# Editing a minibinder against an AraC family regulator

The target is an AraC family transcriptional regulator from Bacillales, possibly a single domain of it.

Target sequence: MIDSSNFATMMQQFKADKFIGKRMRLSCFLKTKDVDTFSGMWMRVDNAFDDVLQFDNMSNRPIKGTTQWNRYTIVLDVPSESSVISFGVILTGQGIIWADQFRFEEVDKNVATTNLEIQTELLDEPVNLSFEEEIS

Starting binder sequence: MRRNELDMMKKLFELFANISRDMRGRLPIWVILGGITDEEFDEIVRILEEEYGLRAEPRRKGDLRYITIYIEEEQ

Structure prediction before any mutation:
Amino acid sequence: MIDSSNFATMMQQFKADKFIGKRMRLSCFLKTKDVDTFSGMWMRVDNAFDDVLQFDNMSNRPIKGTTQWNRYTIVLDVPSESSVISFGVILTGQGIIWADQFRFEEVDKNVATTNLEIQTELLDEPVNLSFEEEIS
Amino acid sequence: MRRNELDMMKKLFELFANISRDMRGRLPIWVILGGITDEEFDEIVRILEEEYGLRAEPRRKGDLRYITIYIEEEQ
Repeated sequence: MIDSSNFATMMQQFKADKFIGKRMRLSCFLKTKDVDTFSGMWMRVDNAFDDVLQFDNMSNRPIKGTTQWNRYTIVLDVPSESSVISFGVILTGQGIIWADQFRFEEVDKNVATTNLEIQTELLDEPVNLSFEEEIS
Repeated sequence: MRRNELDMMKKLFELFANISRDMRGRLPIWVILGGITDEEFDEIVRILEEEYGLRAEPRRKGDLRYITIYIEEEQ
């Protein structure tokens, strides 16, 4: 039986090269039903050694319960040492989340970032997945 | 498989279907699962392949379970 430590995430990764030096906004519409623990969109920017440079998993603004379609955003800088950008949607515990209309856009530096402190534990962040894509 | 396990798998598939539609034509989609038994993981992979017709490559690393989902582009 599934307990409160269960999670599922669906994600993609891509090289950071085209976005170095830019401030990027990831946005999508999310809808939820009966989320009892935590759900949200997430994004992280890593260097070539899988160290996290920028990160936001919406842990300071988690989506719980039943919500209608709303637009959510993450805004992160892509520093010069960046190698990989990863993003996705996560569900921890019970419930349903729907996602639609992902956008990934450069924004002006006047737009405030939403990055969170690195000390946050990331239970579902992938490690080393991008090296397999580079080989193939 | 018990009813509660089936209901959770349906919720995961609804999430997968919506995200896959938005991401179609990009890099493969990765699914990462934690806190799941090997039997549950195998059943999810079977449902993806047999009921949804997706090409799914399962992989295990430590306590995590990964599925690579390949989505073909259409013009």

All structures and effects on binding described here are computed predictions, not measurements.

## Mutant 1

Is R26→Y + L27→A + L33→K a gain, a loss or neutral for binding, relative to the starting design?

Prediction: Neutral. The starting design remains the running best.

In the binder's loop, Y26 gains backbone pairing with target Q13 and rests against Q13, F14 and I135, where arginine has no lasting contact. A27, however, gives up leucine's backbone hydrogen bond to target Q12 and its packing against F14. On the first strand, K33 trades target A8 for packing and backbone pairing with F7. The binder repositions, and the gains and losses may cancel.

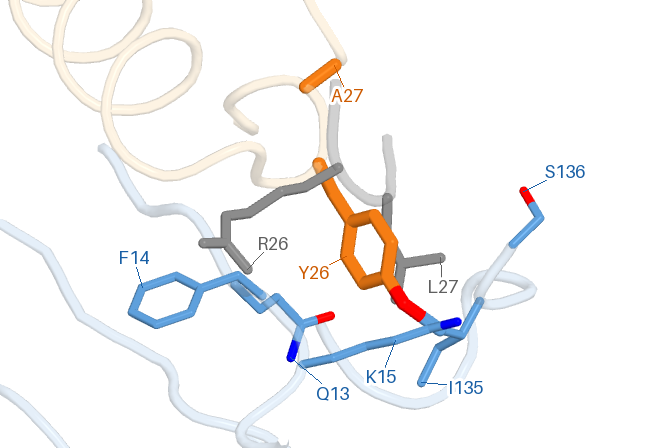
R26→Y and L27→A near target Q13, F14 and I135, with the old binder overlaid on the new pose, old side chains in gray, new ones in orange and target residues in blue. Only one of the repeated predictions is pictured each time, with dashes for its possible hydrogen bonds; a bond that most other predictions lack is treated as absent in the text.

## Mutant 2

Is it fair to say that K11→N + L15→M + W30→Y outperforms the running best?

Prediction: Yes, by a wide margin. All three edits are carried forward.

On the binder's first helix, K11 and L15 only graze the target, whereas N11 lies against target W98 and M15 reaches A99, D100 and F102. On the strand, Y30 keeps the backbone pairing with target M11 and adds contact with L129. As the pose changes, binder M8 meets target L91 and binder L12 meets target V89. A better-seated helix may explain the gain, though no single edit can be credited.

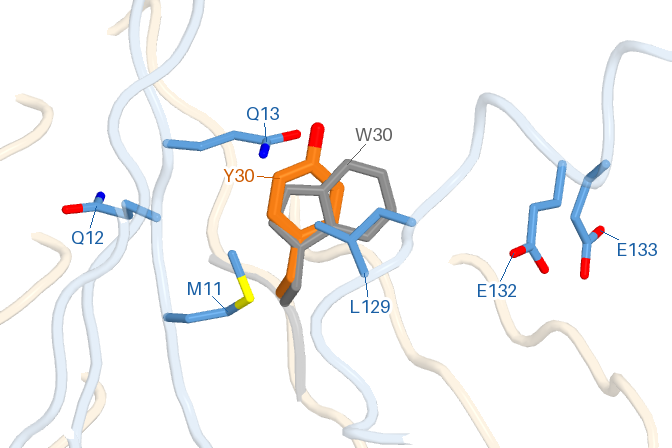
W30→Y beside target M11, Q13 and L129.

## Mutant 3

How does F16→L + Y30→A + L33→A affect the binder compared with the running best?

Prediction: It probably underperforms by a large margin, and the edits are dropped.

The helix residue F16 spreads across target M10, M11, Q12, F87 and G88; leucine retains only M10. On the strand, A30 still pairs with target M11 but exchanges L129 for F131, and A33 nearly loses contact with target A8. The binder also shifts. Shrinking three side chains plausibly leaves too little nonpolar surface buried, with the most visible loss at position 16.

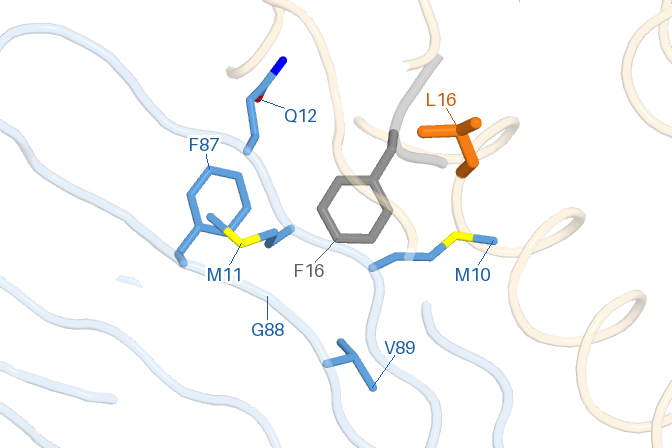
F16→L among target M10, Q12, F87 and G88.

## Mutant 4

If N11→L were made, would the binder lose grip on the target?

Prediction: Yes, its modelled grip loosens greatly. N11 stays.

Asparagine at this helix position sits against target W98, while leucine contacts I96 and I97 instead. Binder M15 gains target V89, but binder L12 loses it, and binder M8 loses target L91 and I97. The more hydrophobic side chain seems to find different partners at the cost of its neighbors' packing.

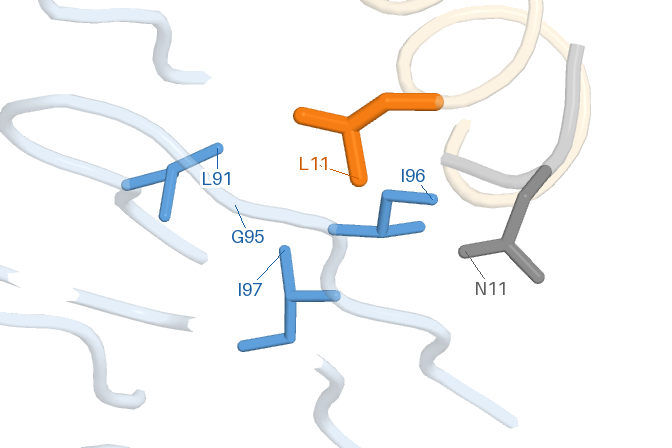
N11→L near target L91, I96 and I97, with the old binder overlaid on the new pose.

## Mutant 5

Where does N11→I + L12→Y + I19→W stand relative to the running best?

Prediction: Behind it, so none of the edits is kept.

All three lie on the first helix. I11 preserves contact with target W98, and W19 meets target F87 and F102 just as isoleucine does. Y12 keeps target M10 but exchanges V89 and A99 for I97. Nearby, binder F16 loses target Q12 and F87, suggesting that the larger rings disturb its fit.

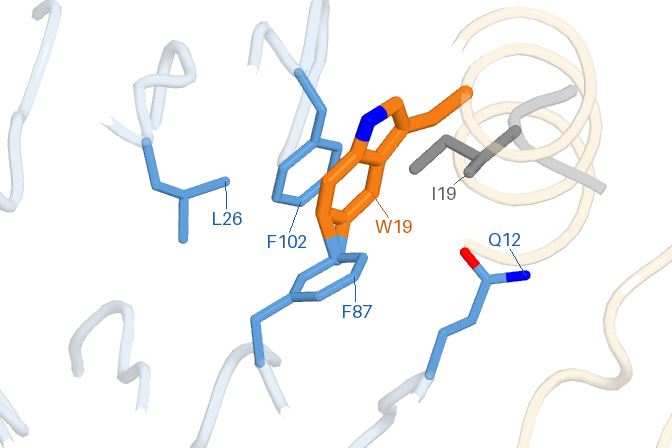
I19→W near target Q12, F87 and F102.

## Mutant 6

Does F16→N + Y30→N + G35→P count as a gain, a loss or neutral?

Prediction: A large loss. The running best is unchanged.

On the helix, N16 hydrogen-bonds to target Q12 but lacks all of phenylalanine's broad packing. On the strand, N30 holds target M11 and loses L129. Loop position 35 is marginal to the interface as either glycine or proline. The pose moves too. A small polar group probably substitutes poorly for a buried ring at position 16, although that edit is not tested alone.

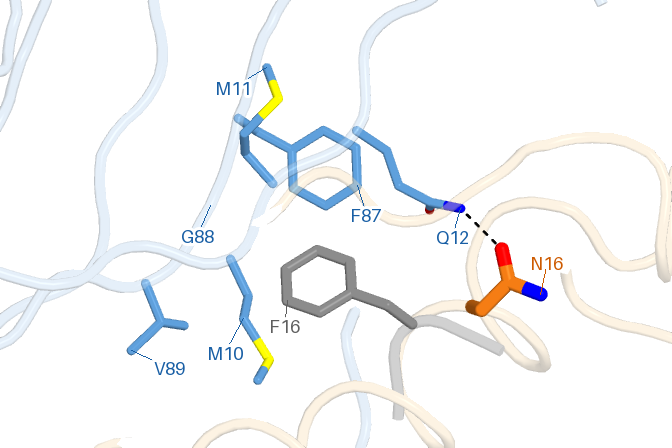
F16→N among target M10, Q12 and F87.

## Mutant 7

Can S20→H + L27→H + L33→I be said to outperform the running best?

Prediction: No, it underperforms and is set aside.

On the helix, H20 hydrogen-bonds to target Q12 as serine does, and on the strand I33 keeps target A8. In the loop, H27 turns glancing contacts into a backbone hydrogen bond to target Q12 and packing against F14. Yet binder F16 loses target Q12, and binder I19 loses target F87. Two histidines may crowd the region around target Q12.

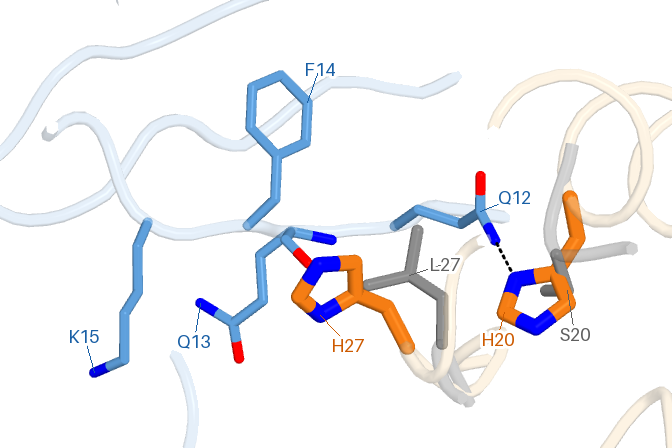
L27→H and S20→H beside target Q12, Q13 and F14.

## Mutant 8

What effect does I19→F have compared with the running best?

Prediction: It probably does better, and it becomes the running best.

Isoleucine at this helix position touches target F87 and F102. Phenylalanine keeps both and extends to target F14 and F104. Its longer, flat side chain likely fills this aromatic patch more completely. As the only edit, it can take the credit.

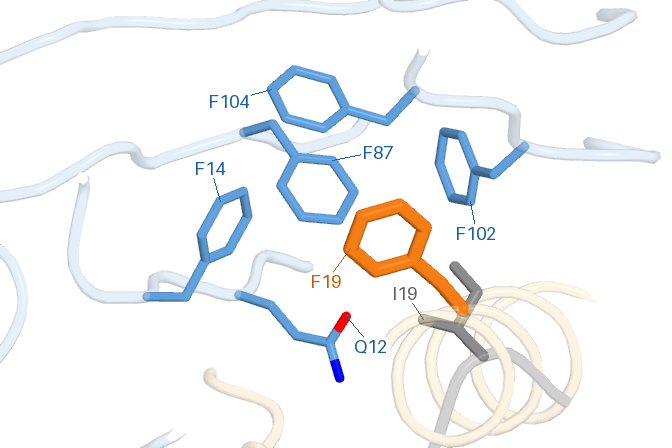
I19→F among target F14, F87, F102 and F104.

## Mutant 9

Would D7→E + N11→D + R24→K loosen the binder's grip?

Prediction: Yes, a looser grip is expected. The edits are discarded.

Binder positions 7 and 24 make no persistent target contact before or after. In the running best, N11 lies against target W98 and hydrogen-bonds to the backbone of A99; D11 merely brushes W98. Aspartate resembles asparagine in shape, but it is charged and lacks the amide hydrogen-bond donor, making it the likeliest cause.

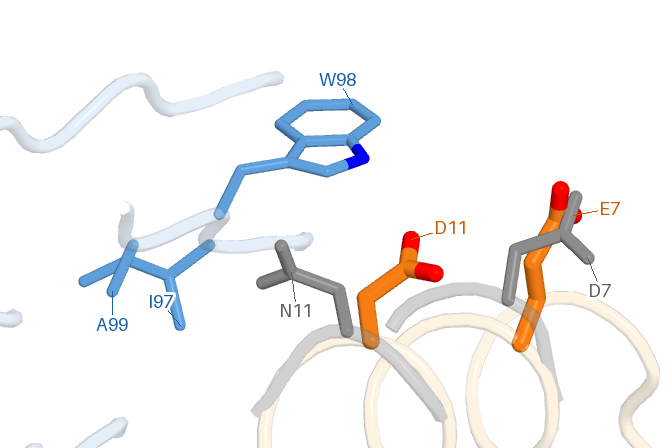
N11→D and D7→E, shown with target I97, W98 and A99.

## Mutant 10

Where does L12→Y place the binder relative to the running best?

Prediction: Behind it. L12 is retained.

Leucine on the helix contacts target M10 and V89. Tyrosine keeps these, adds target I97, W98 and A99, and hydrogen-bonds to the I97 backbone, while binder F16 loses target G88. The contacts alone do not explain the decline; the extra bulk may hinder the seating of the helix.

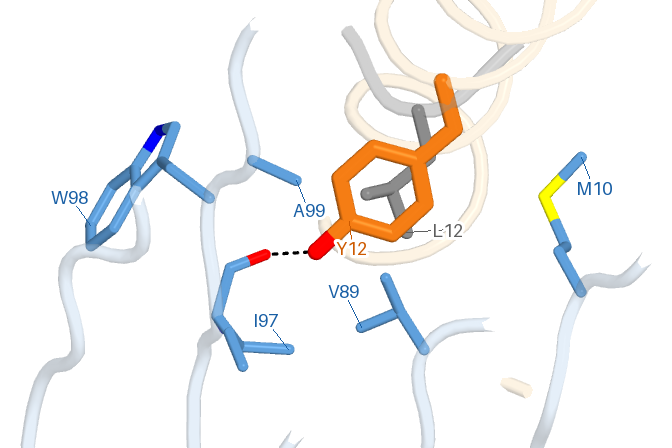
L12→Y among target M10, V89, I97 and W98.

## Mutant 11

Is G25→N + L27→E + L33→F a gain, a loss or neutral?

Prediction: A gain. This mutant becomes the running best.

In the loop, N25 hydrogen-bonds to the backbone of target Q13, where glycine has no stable contact. E27 keeps the backbone hydrogen bond to target Q12 but sheds leucine's packing. On the strand, F33 rests on target A8 as leucine does. Binder F19 also gains target R103 and loses F14. The new loop bond may help, but its share cannot be separated from those of the other edits.

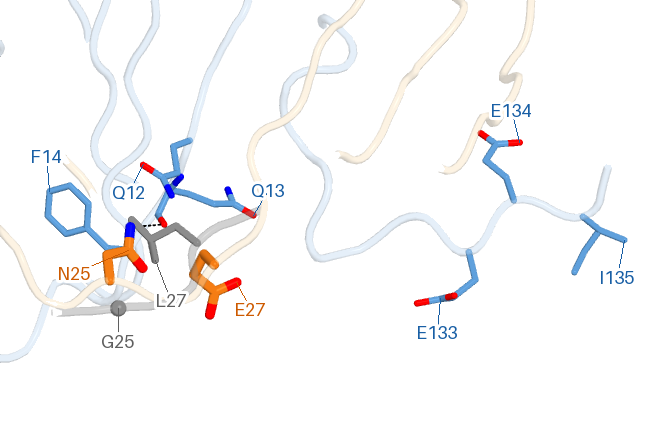
L27→E and G25→N near target Q12, Q13 and F14.

## Mutant 12

Is it accurate to say that Y30→E outperforms the running best?

Prediction: No, performance is on par. Y30 stays.

Both residues lie against target M11 and hydrogen-bond with it, backbone to backbone. Strand pairing uses main-chain atoms, which may be why a charged side chain can replace an aromatic one here.

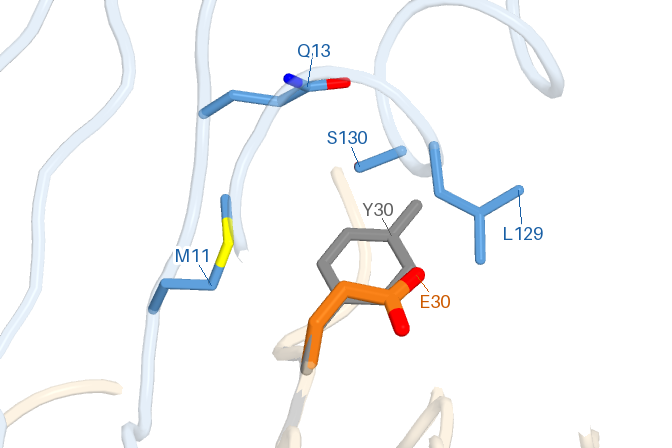
Y30→E beside target M11, Q13 and L129.

## Mutant 13

How does L12→F + F13→Y + I71→Y compare with the running best?

Prediction: It probably underperforms, and it is not carried forward.

On the helix, F12 adds target I97 and W98 to leucine's contacts, while Y13 largely withdraws from target M10. In a loop, Y71 hydrogen-bonds to target Q12, which isoleucine only skims. Binder F16 loses target G88, as in mutant 10. This fits the idea that a ring at position 12 is too bulky, though the other edits may contribute.

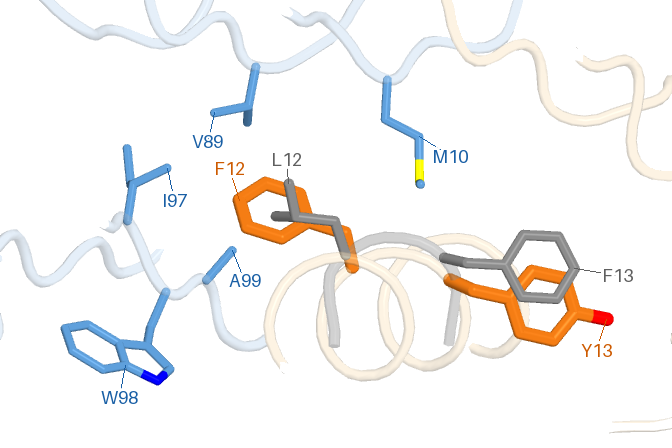
L12→F and F13→Y near target M10, V89 and W98.

## Mutant 14

If L12→Y were made in the current running best, would it lose grip?

Prediction: Yes, the computed grip weakens. Leucine stays.

Tyrosine keeps target M10, V89 and A99, and adds W98 and a hydrogen bond to the I97 backbone. Along the helix, however, binder M8 loses target L91, and binder N11 loses both target W98 and its bond to A99. Tyrosine appears to make its contacts at the expense of more useful ones.

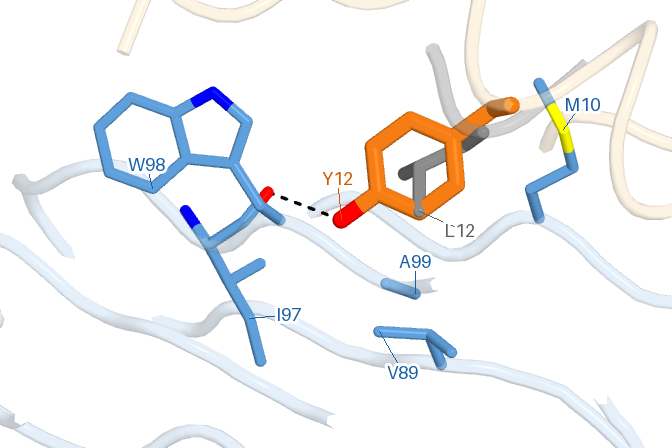
L12→Y beside target I97, W98 and A99.

## Mutant 15

Where does M15→K + G35→N + Y66→A stand against the running best?

Prediction: Level with it. The edits are not adopted.

On the helix, K15 forms a salt bridge with target D100 and keeps F102, but loses A99. In the loop, N35 makes fuller contact with target N6, while A66 on the third strand gives up target L129. Binder N11, L12 and F16 each lose an interaction as well. These losses may offset whatever the charge pair provides.

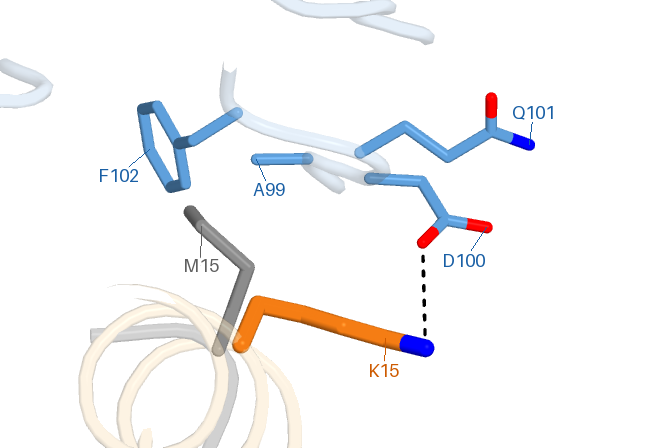
M15→K near target A99, D100 and F102.

## Mutant 16

Should D22→K be labelled a gain, a loss or neutral?

Prediction: Neutral. D22 remains.

In the starting design, this helix aspartate lies near the similarly charged target D100. In the running best it has no consistent target contact, and lysine makes none either. The charge reversal probably falls too far from the target to matter.

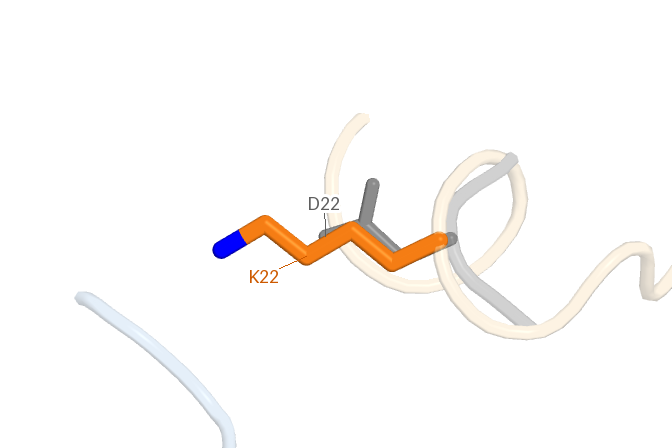
D22→K, with no target residue near enough to be drawn.

## Mutant 17

Is it true that M9→I + L64→D + Y66→F outperforms the running best?

Prediction: No, the two are comparable, and the running best stands.

Helix position 9 only grazes target M10 with either side chain. On the third strand, D64 loses most of leucine's contact with target F7, and F66 no longer reaches target L129. These contacts therefore seem to contribute little.

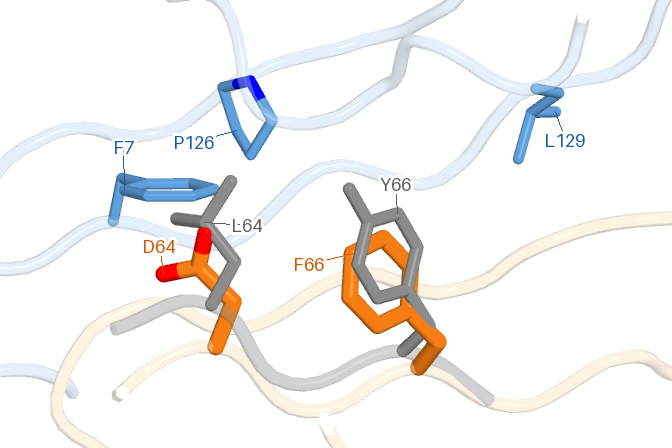
Y66→F and L64→D near target F7, P126 and L129.

## Mutant 18

How does F19→W + I29→A + V31→F affect the binder relative to the running best?

Prediction: It probably does worse, and the edits are dropped.

On the helix, W19 touches the same target residues as phenylalanine: F87, F102, R103 and F104. On the strand, F31 keeps target M10, but A29 scarcely reaches it. Binder F16 loses target G88, and binder M23 loses target F14 and the target's own F19. Crowding by larger rings, a gap at position 29, or both could be responsible.

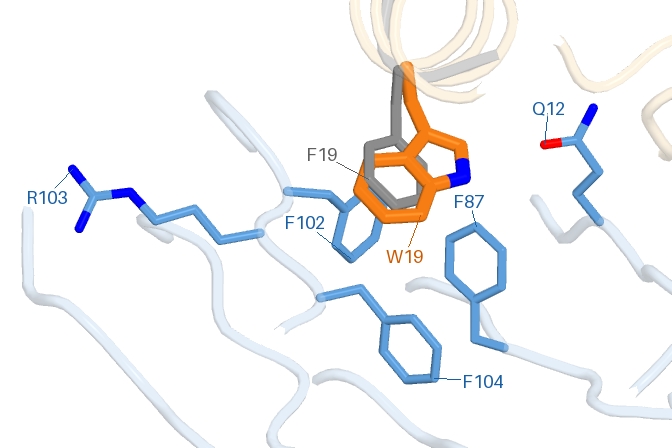
F19→W among target F87, F102, R103 and F104.

## The overall best design

Mutant 11 is the best design, with a confidently modelled interface and far better predicted binding than the start. It carries K11→N + L15→M + I19→F + G25→N + L27→E + W30→Y + L33→F.

Final sequence: MRRNELDMMKNLFEMFANFSRDMRNREPIYVIFGGITDEEFDEIVRILEEEYGLRAEPRRKGDLRYITIYIEEEQ

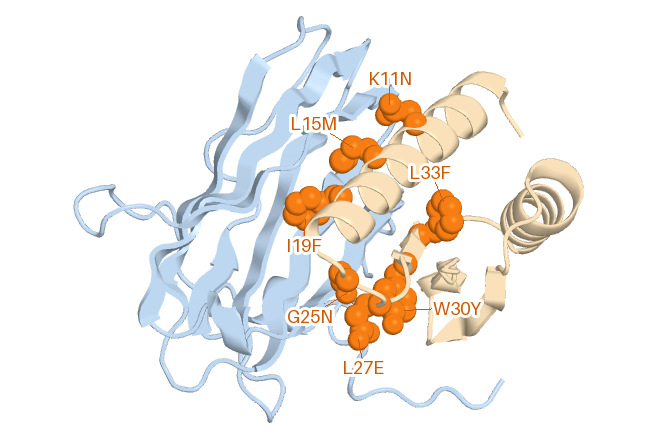
The final complex, with the target in pale blue, the binder in pale orange and side chains that differ from the start as orange spheres.

## What this target wants from a binder

The predictions favor a helix fitted closely to the target's largely nonpolar sheet. Phenylalanine at binder position 16 covers target M10, Q12, F87 and G88, and another at 19 suits the aromatic patch of target F87, F102 and F104. Flexible methionines at 8, 15 and 23 extend the packing. Leucine is preferred at 12, and asparagine at 11, where it meets target W98 and the backbone of A99. Single edits support the choices at 11, 12 and 19; the case for 16 rests on combined edits.

Beside the helix, the favored design pairs the backbone of binder residues 30, 32 and 34 with target M11, T9 and F7, while binder I29 and V31 cover target M10. Binder S20, N25 and E27 add hydrogen bonds to target Q12 and Q13. Binder positions 22, 30, 64 and 66 appear more tolerant, and a salt bridge to target D100 brings no net gain in the combination tried.

The predictions argue against leucine and probably aspartate at 11, aromatic rings at 12, and smaller or polar side chains at 16. Tryptophan at 19 appears only in combinations that fare worse. Above all, they favor side chains that fit without displacing their neighbors from the target.